The target is an antitoxin VbhA domain-containing protein from the Pseudomonas aeruginosa group.

Target sequence: MTPTTETRAMERINRIATANSERDADHHESEAMGYMAALRDEGLLPECEHVRLMNALRAERMAWRKPA

Starting nanobody sequence: QVQLVESGGGLVQPGGSLRLSCAASGFTFSEYAMNWVRQPPGKGLEWVSGISPFGRRKTYADSVEGRFTIIRDNDKKMVYLQMTSLKTEDTAVYYCAKDGFIIEGDKWIPYNLRSEGQGTQVTVSS

Structure prediction before any mutation:
Amino acid sequence: MTPTTETRAMERINRIATANSERDADHHESEAMGYMAALRDEGLLPECEHVRLMNALRAERMAWRKPA
Amino acid sequence: QVQLVESGGGLVQPGGSLRLSCAASGFTFSEYAMNWVRQPPGKGLEWVSGISPFGRRKTYADSVEGRFTIIRDNDKKMVYLQMTSLKTEDTAVYYCAKDGFIIEGDKWIPYNLRSEGQGTQVTVSS
């Protein structure tokens, strides 16, 4: 069972929601992508899971709205 | 084993409301997008609505937008579909589905939807 790697990726994706500016949202998105890229480089992220996590990332980035 | 148990269907008049529920088990619920799909009488599966893993992005088929609301509760591992202004064409068996879409621009495109549950019948009739 390897829930820690996928769970950690999801935690990074969730950080986008805490962003206070477009720059912060882009930064969190880039950090999540970098984490996933590192997992892929180490052979720790199957392609089907990478697709799912990228979809979650895109959904979270698209859902982000600048705080009022 | 993934299990999805739908409930809350029934017989309702046009213009009425229903709230469908889906209880999930057998997977890390909060890490997957969830969808509602429906099967009208004599037809195939039709995508209705989707919700992102954290619940912050919701999408709807054009035919239900403005009338249906998808909601998830990650602590209780539940997905809901609040249906209002129901029409006869909403008559179908409703299923919840784990993931099974690709995000393309602003749209969720179903590509591998699997129904694990028995579904819940919604009948909208005068």

All structures and effects on binding described here come from computational prediction, not from laboratory measurement.

Predicted binding after the first step, Y32A/S52R, is far worse than that of the starting design, which remains the incumbent. Binder Tyr32 rests against target Arg52, while binder Ser52 just grazes target Ala59. The variant has no reliable placement on the target. Losing the aromatic ring or crowding the serine's site with arginine could each be responsible.

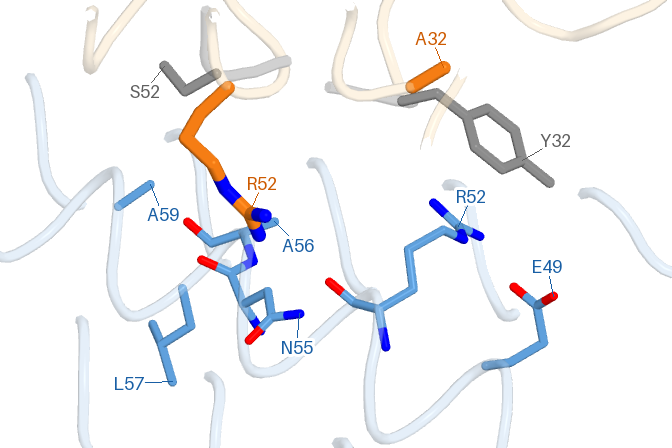
Y32A/S52R overlaid on the earlier pose near target Arg52 and Ala59, with old side chains gray, new ones orange and target residues blue. In every panel, a dashed line is a polar contact in that particular model; some don't hold up in repeat predictions, and the text doesn't count them.

What F101Y/Y111L does is boost predicted binding, and this variant becomes the incumbent. Binder Tyr101 keeps the backbone hydrogen bond to target Asn55 and now also packs against that residue, while binder Ile103 stops doing so. Position 111 has no lasting target contact before or after, so the tyrosine at 101 is the likelier contributor, though the step does not isolate it.

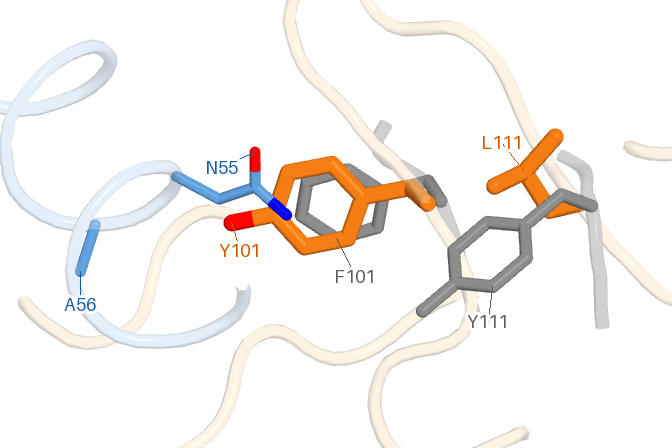
F101Y/Y111L, shown with target Asn55 and Ala56.

As a result of S52D/F54Y, modelled affinity drops sharply. Binder Phe54 lies against target Met10 and Asn14, and binder Ser52 sits at the edge of target Ala59. No dependable pose emerges for the variant. A new hydroxyl near methionine and a new charge near alanine may both be costly to shield from water.

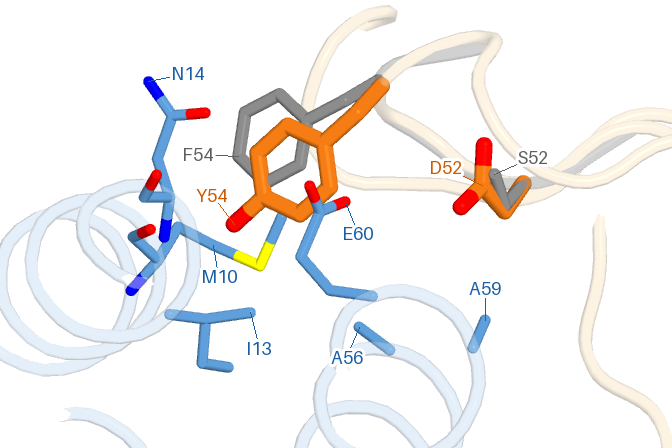
S52D/F54Y on the earlier pose, near target Met10, Asn14 and Ala59.

After S52R/R56Y, computed binding is much weaker than the incumbent's. Binder Arg56 normally hydrogen-bonds to target Asn14, lies against target Ala17 and Glu60, and forms a salt bridge with that glutamate. Tyrosine cannot supply the charge, and the variant finds no convincing fit. Arginine at binder position 52 is also suspect again.

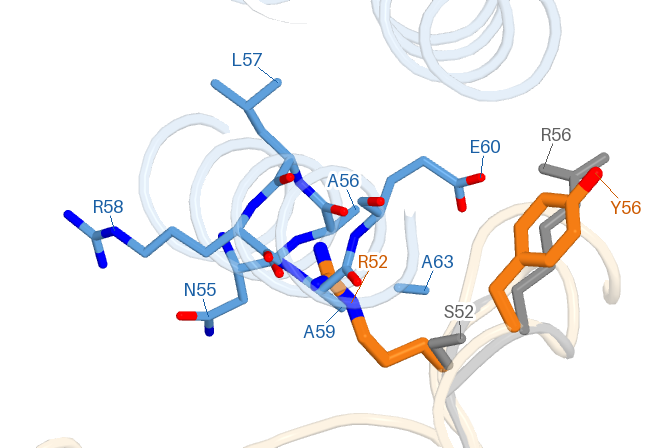
S52R/R56Y on the earlier pose, near target Ala59 and Glu60.

The effect of R57N/D99Y is to reduce predicted binding severely. Binder Arg57 reaches across target Ala59 and Met62, and binder Asp99 sits against the oppositely charged target Arg52. Asparagine has less reach, and tyrosine trades charge for bulk. Either might explain why the complex becomes uncertain.

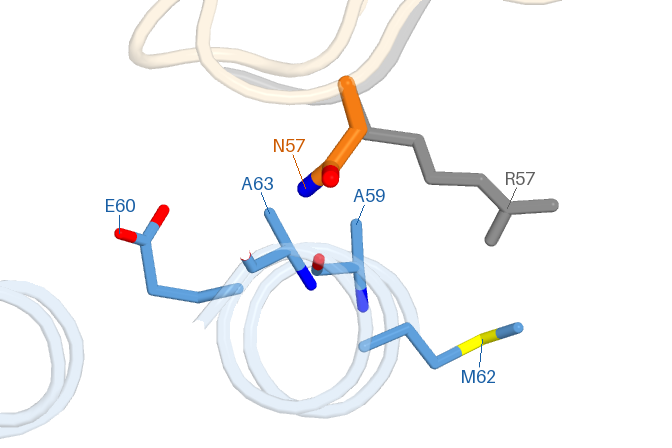
R57N on the earlier pose, beside target Ala59 and Met62.

With Y32W/R56E, expected affinity decreases steeply. The change at binder position 56 would put a negative charge beside target Glu60, the former salt-bridge partner, while tryptophan enlarges the ring that meets target Arg52. Repulsion is a plausible cause, but there is no trustworthy pose to confirm it.

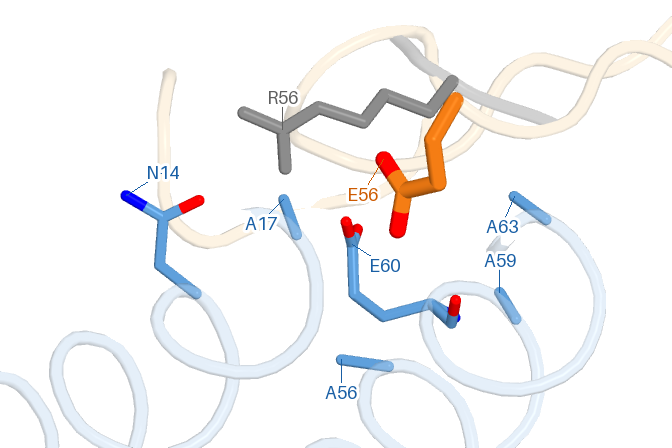
R56E on the earlier pose, beside target Asn14, Ala17 and Glu60.

Binding after R56K/R57Y is predicted to be far below the incumbent's. Lysine keeps the charge of binder Arg56 but lacks its branched guanidinium group, which may be needed to engage target Asn14 and Glu60 together. The variant cannot be placed reliably, so the step says little about how tyrosine alone would suit target Ala59 and Met62.

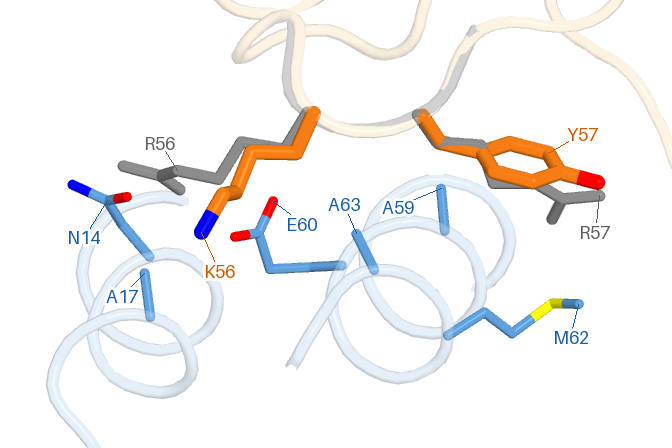
R56K/R57Y on the earlier pose, near target Asn14, Glu60 and Met62.

What R56Q/D106R does is cut modelled binding heavily. Glutamine at binder position 56 can hydrogen-bond but cannot form the salt bridge to target Glu60. Binder Asp106 only brushes target Met62, which makes the loss of Arg56 the more obvious suspect, although the variant's own contacts are unresolved.

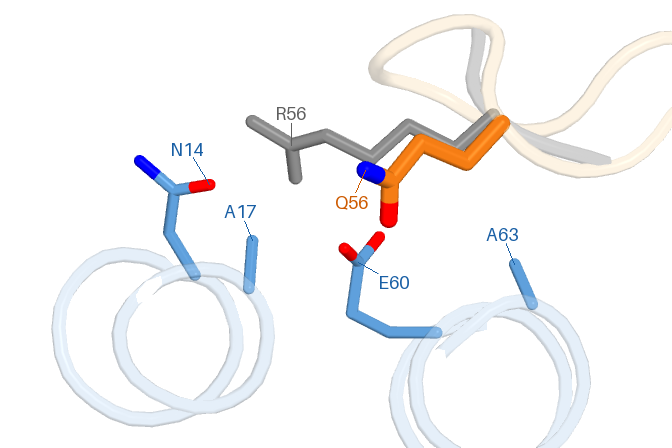
R56Q on the earlier pose, beside target Asn14 and Glu60.

As a result of Y32F/Y101F, predicted affinity falls a long way. Binder Phe32 still meets target Arg52, and binder Phe101 keeps its backbone hydrogen bond to target Asn55 but no longer packs there. Binder Ile103 also loses its backbone bond to target Asn55 and its contact with target Arg58. Removing the hydroxyls seems to loosen the loop around Ile103, though their roles cannot be separated.

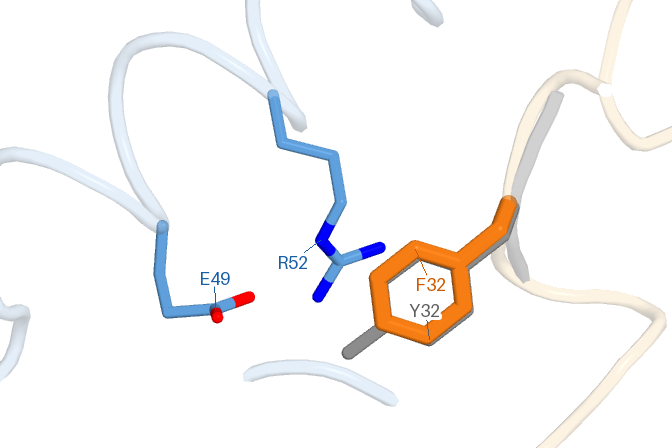
Y32F, shown with target Glu49 and Arg52.

Computed binding after Y32V/R57N is far poorer than the incumbent's. Both changes shorten binder side chains that lie on the target, Tyr32 on target Arg52 and Arg57 on target Ala59 and Met62. No clear binding mode remains, perhaps because the replacements cover too little of that helix.

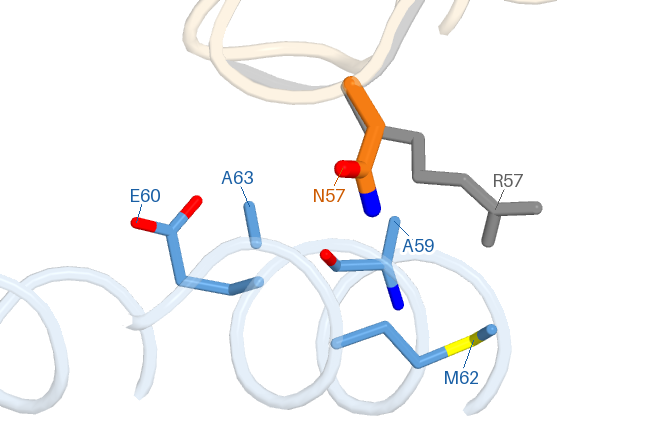
R57N overlaid on the earlier pose, with target Ala59, Met62 and Ala63.

The effect of F54L/I102V is to weaken expected binding greatly. Leucine removes the flat ring that faces target Met10 and Asn14, while valine trims a binder side chain that only skims target Val51 and Asn55. The ring seems the larger loss, but the variant's placement is too uncertain to tell.

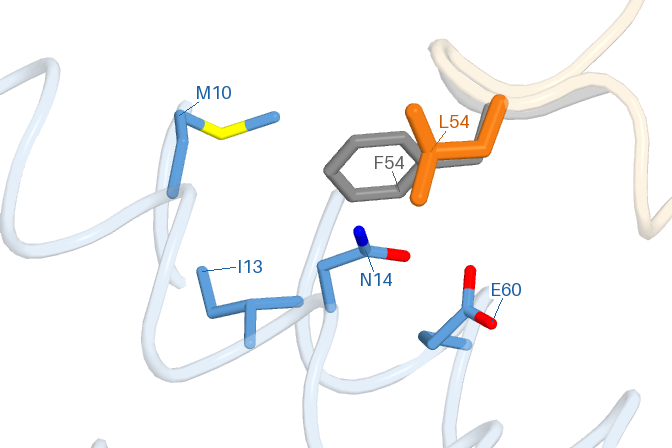
F54L on the earlier pose, beside target Met10, Ile13 and Asn14.

With I102Y/I103W, modelled affinity decreases drastically. Binder Ile103 fits against target Arg58 and Ala59, with a backbone hydrogen bond to target Asn55, whereas binder Ile102 is peripheral. Adjacent large aromatics may be more than this loop can accommodate, and no credible pose results.

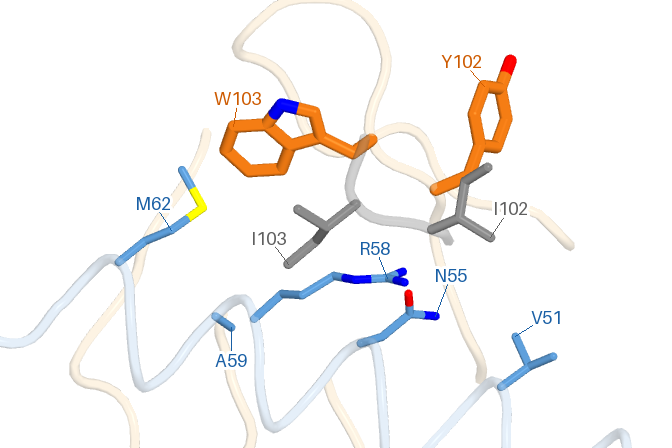
I102Y/I103W on the earlier pose, near target Val51, Asn55 and Arg58.

Predicted binding after E31F/I102Q is better than the incumbent's, and both changes are carried forward. Binder Phe31 gives up the glutamate's hydrogen bond to target Thr7, but keeps the packing on target Thr7 and Met10 and the backbone bond to target Arg52. It also reaches target Glu6. A neutral ring may suit this methionine and acidic neighbor better than a carboxylate does. Binder Gln102 only grazes target Asn55, and its share of the gain is unknown.

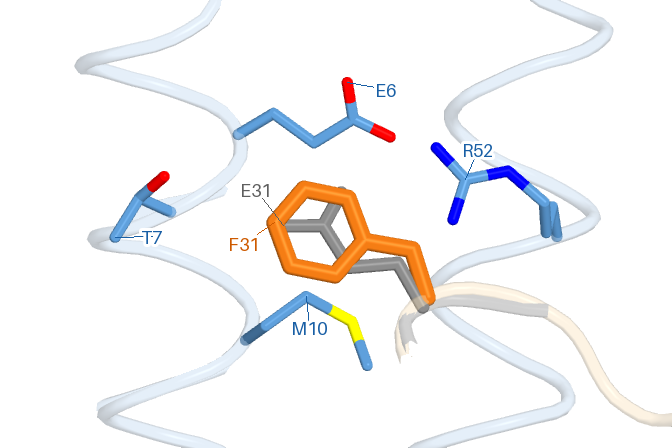
E31F, shown with target Glu6, Thr7, Met10 and Arg52.

What F54L/I103F does is lower predicted binding by a wide margin. Binder Phe103 spreads over target Asn55, Arg58, Ala59 and Met62 but loses the backbone bond to Asn55. Binder Arg57 and Asp106 gain contact with target Met62, and binder Tyr101 gains a hydrogen bond to the backbone of target Asn55. However, binder Leu54 exchanges target Met10 for Glu60, binder Pro53 leaves target Met10 and Ala56, and binder Arg56 loses its bond to target Asn14. The losses around target Met10 and Asn14 appear to outweigh the added contacts.

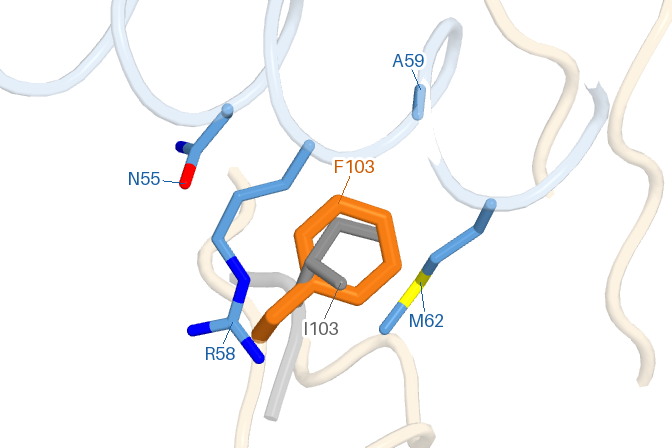
I103F, shown with target Asn55, Arg58, Ala59 and Met62.

As a result of Y32F/P53G, computed affinity plunges. Binder Pro53 nestles against target Met10 and Ala56, and glycine removes both that surface and proline's backbone restraint. The binder ring beside target Arg52 also loses its hydroxyl. Without a reliable pose, neither change can be singled out.

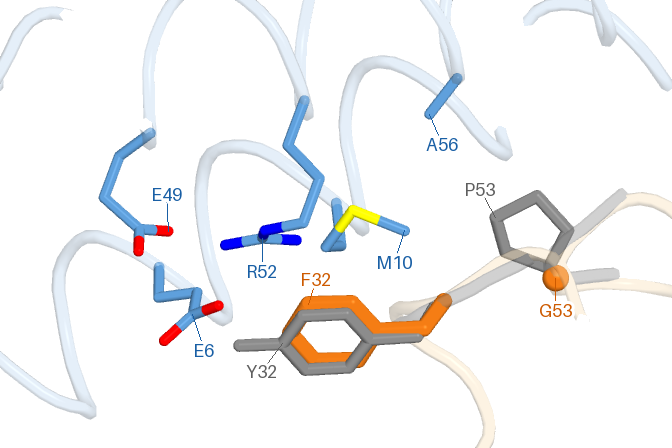
Y32F/P53G on the earlier pose, near target Met10, Arg52 and Ala56.

After Y32F/D99S, expected binding is much worse than the incumbent's. Binder Tyr32 and Asp99 both touch target Arg52, so these changes strip a hydroxyl and a negative charge from around a positive side chain. That may be why the variant has no settled position.

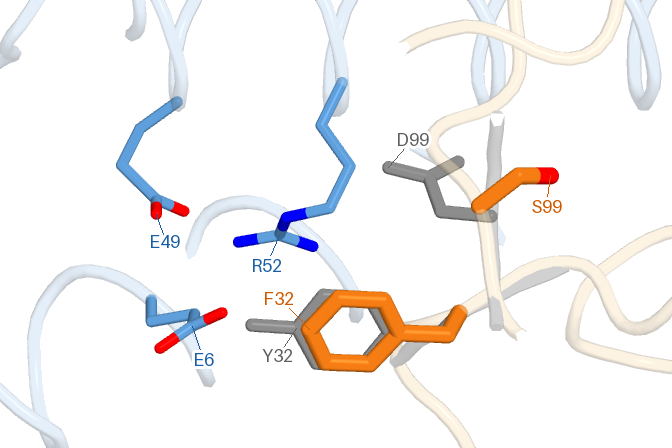
Y32F/D99S on the earlier pose, near target Glu49 and Arg52.

The effect of F31Y/F54M is a large reduction in modelled binding. The binder's phenylalanines at 31 and 54 both lie on target Met10. Making one more polar and the other flexible could disturb that shared packing, but the variant yields no dependable contacts to check.

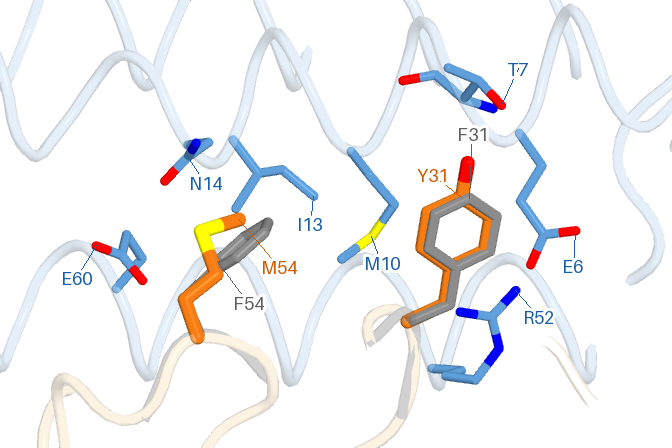
F31Y/F54M on the earlier pose, near target Thr7, Met10 and Asn14.

With F54A/I103L, predicted affinity decreases sharply. Alanine removes most of the side chain that covers target Met10 and Asn14, and leucine shifts the branching of the one against target Arg58 and Ala59. The resulting pose is uncertain, but the outcome matches the other steps that replace binder Phe54.

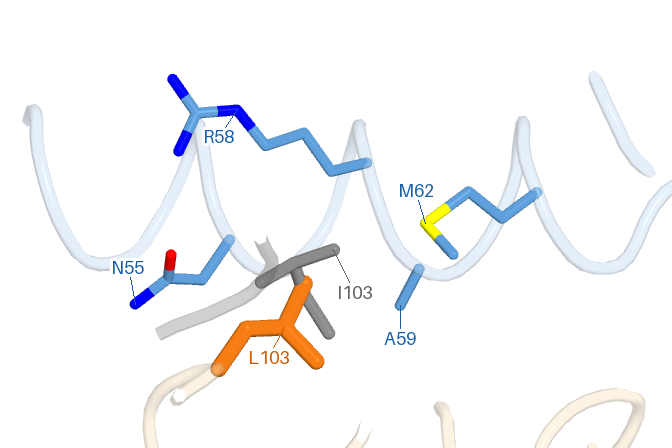
I103L, shown with target Asn55, Arg58 and Ala59.

Binding after R57Y/Q102V is predicted to be better than the incumbent's, and both changes are kept. In the incumbent, binder Arg57 packs only against target Ala59, whereas Tyr57 covers target Ala59, Met62 and Ala63, a nonpolar patch suited to a ring. Binder Val102 lightly touches target Val51 and Asn55, and binder Ile103 gains a backbone bond to target Arg58 and contact with target Met62. Both Tyr57 and Val102 appear in earlier, unfavorable variants, which suggests that their partners there, R56K and F54L, were the liabilities.

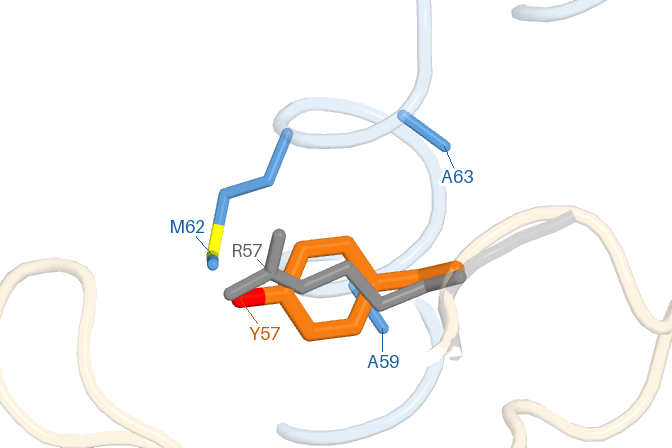
R57Y, shown with target Ala59, Met62 and Ala63.

This variant, E31F/R57Y/F101Y/I102V/Y111L relative to the start, is the best of the series. Its interface is modelled with confidence, and its predicted binding is far better than that of the starting design.

Final nanobody sequence: QVQLVESGGGLVQPGGSLRLSCAASGFTFSFYAMNWVRQPPGKGLEWVSGISPFGRYKTYADSVEGRFTIIRDNDKKMVYLQMTSLKTEDTAVYYCAKDGYVIEGDKWIPLNLRSEGQGTQVTVSS

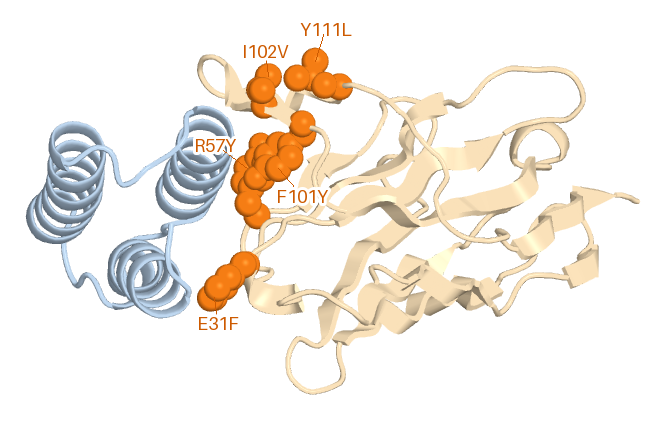
The whole final complex, with the target pale blue, the binder pale orange and the side chains that differ from the start as orange spheres.

The predictions favor a binder that covers this target's helices with rings while keeping a few specific polar contacts. Binder Phe31, Pro53 and Phe54 surround target Met10, with Phe54 extending to target Ile13 and Asn14, and binder Tyr57 covers target Ala59, Met62 and Ala63. Arginine is favored at binder position 56, where it links target Asn14 and Glu60, and binder Tyr32 and Asp99 are favored beside target Arg52. Binder Tyr101 and Ile103 combine packing with backbone hydrogen bonds around target Asn55 and Arg58. Binder position 102 is peripheral and accepts isoleucine, glutamine or valine.

The predictions disfavor variants that replace binder Tyr32, Phe54 or Arg56, even conservatively, as well as those that put a larger, charged residue in place of binder Ser52 or an aromatic in place of binder Ile103. Because every step pairs two changes, these preferences are inferences, firmest where several different replacements agree.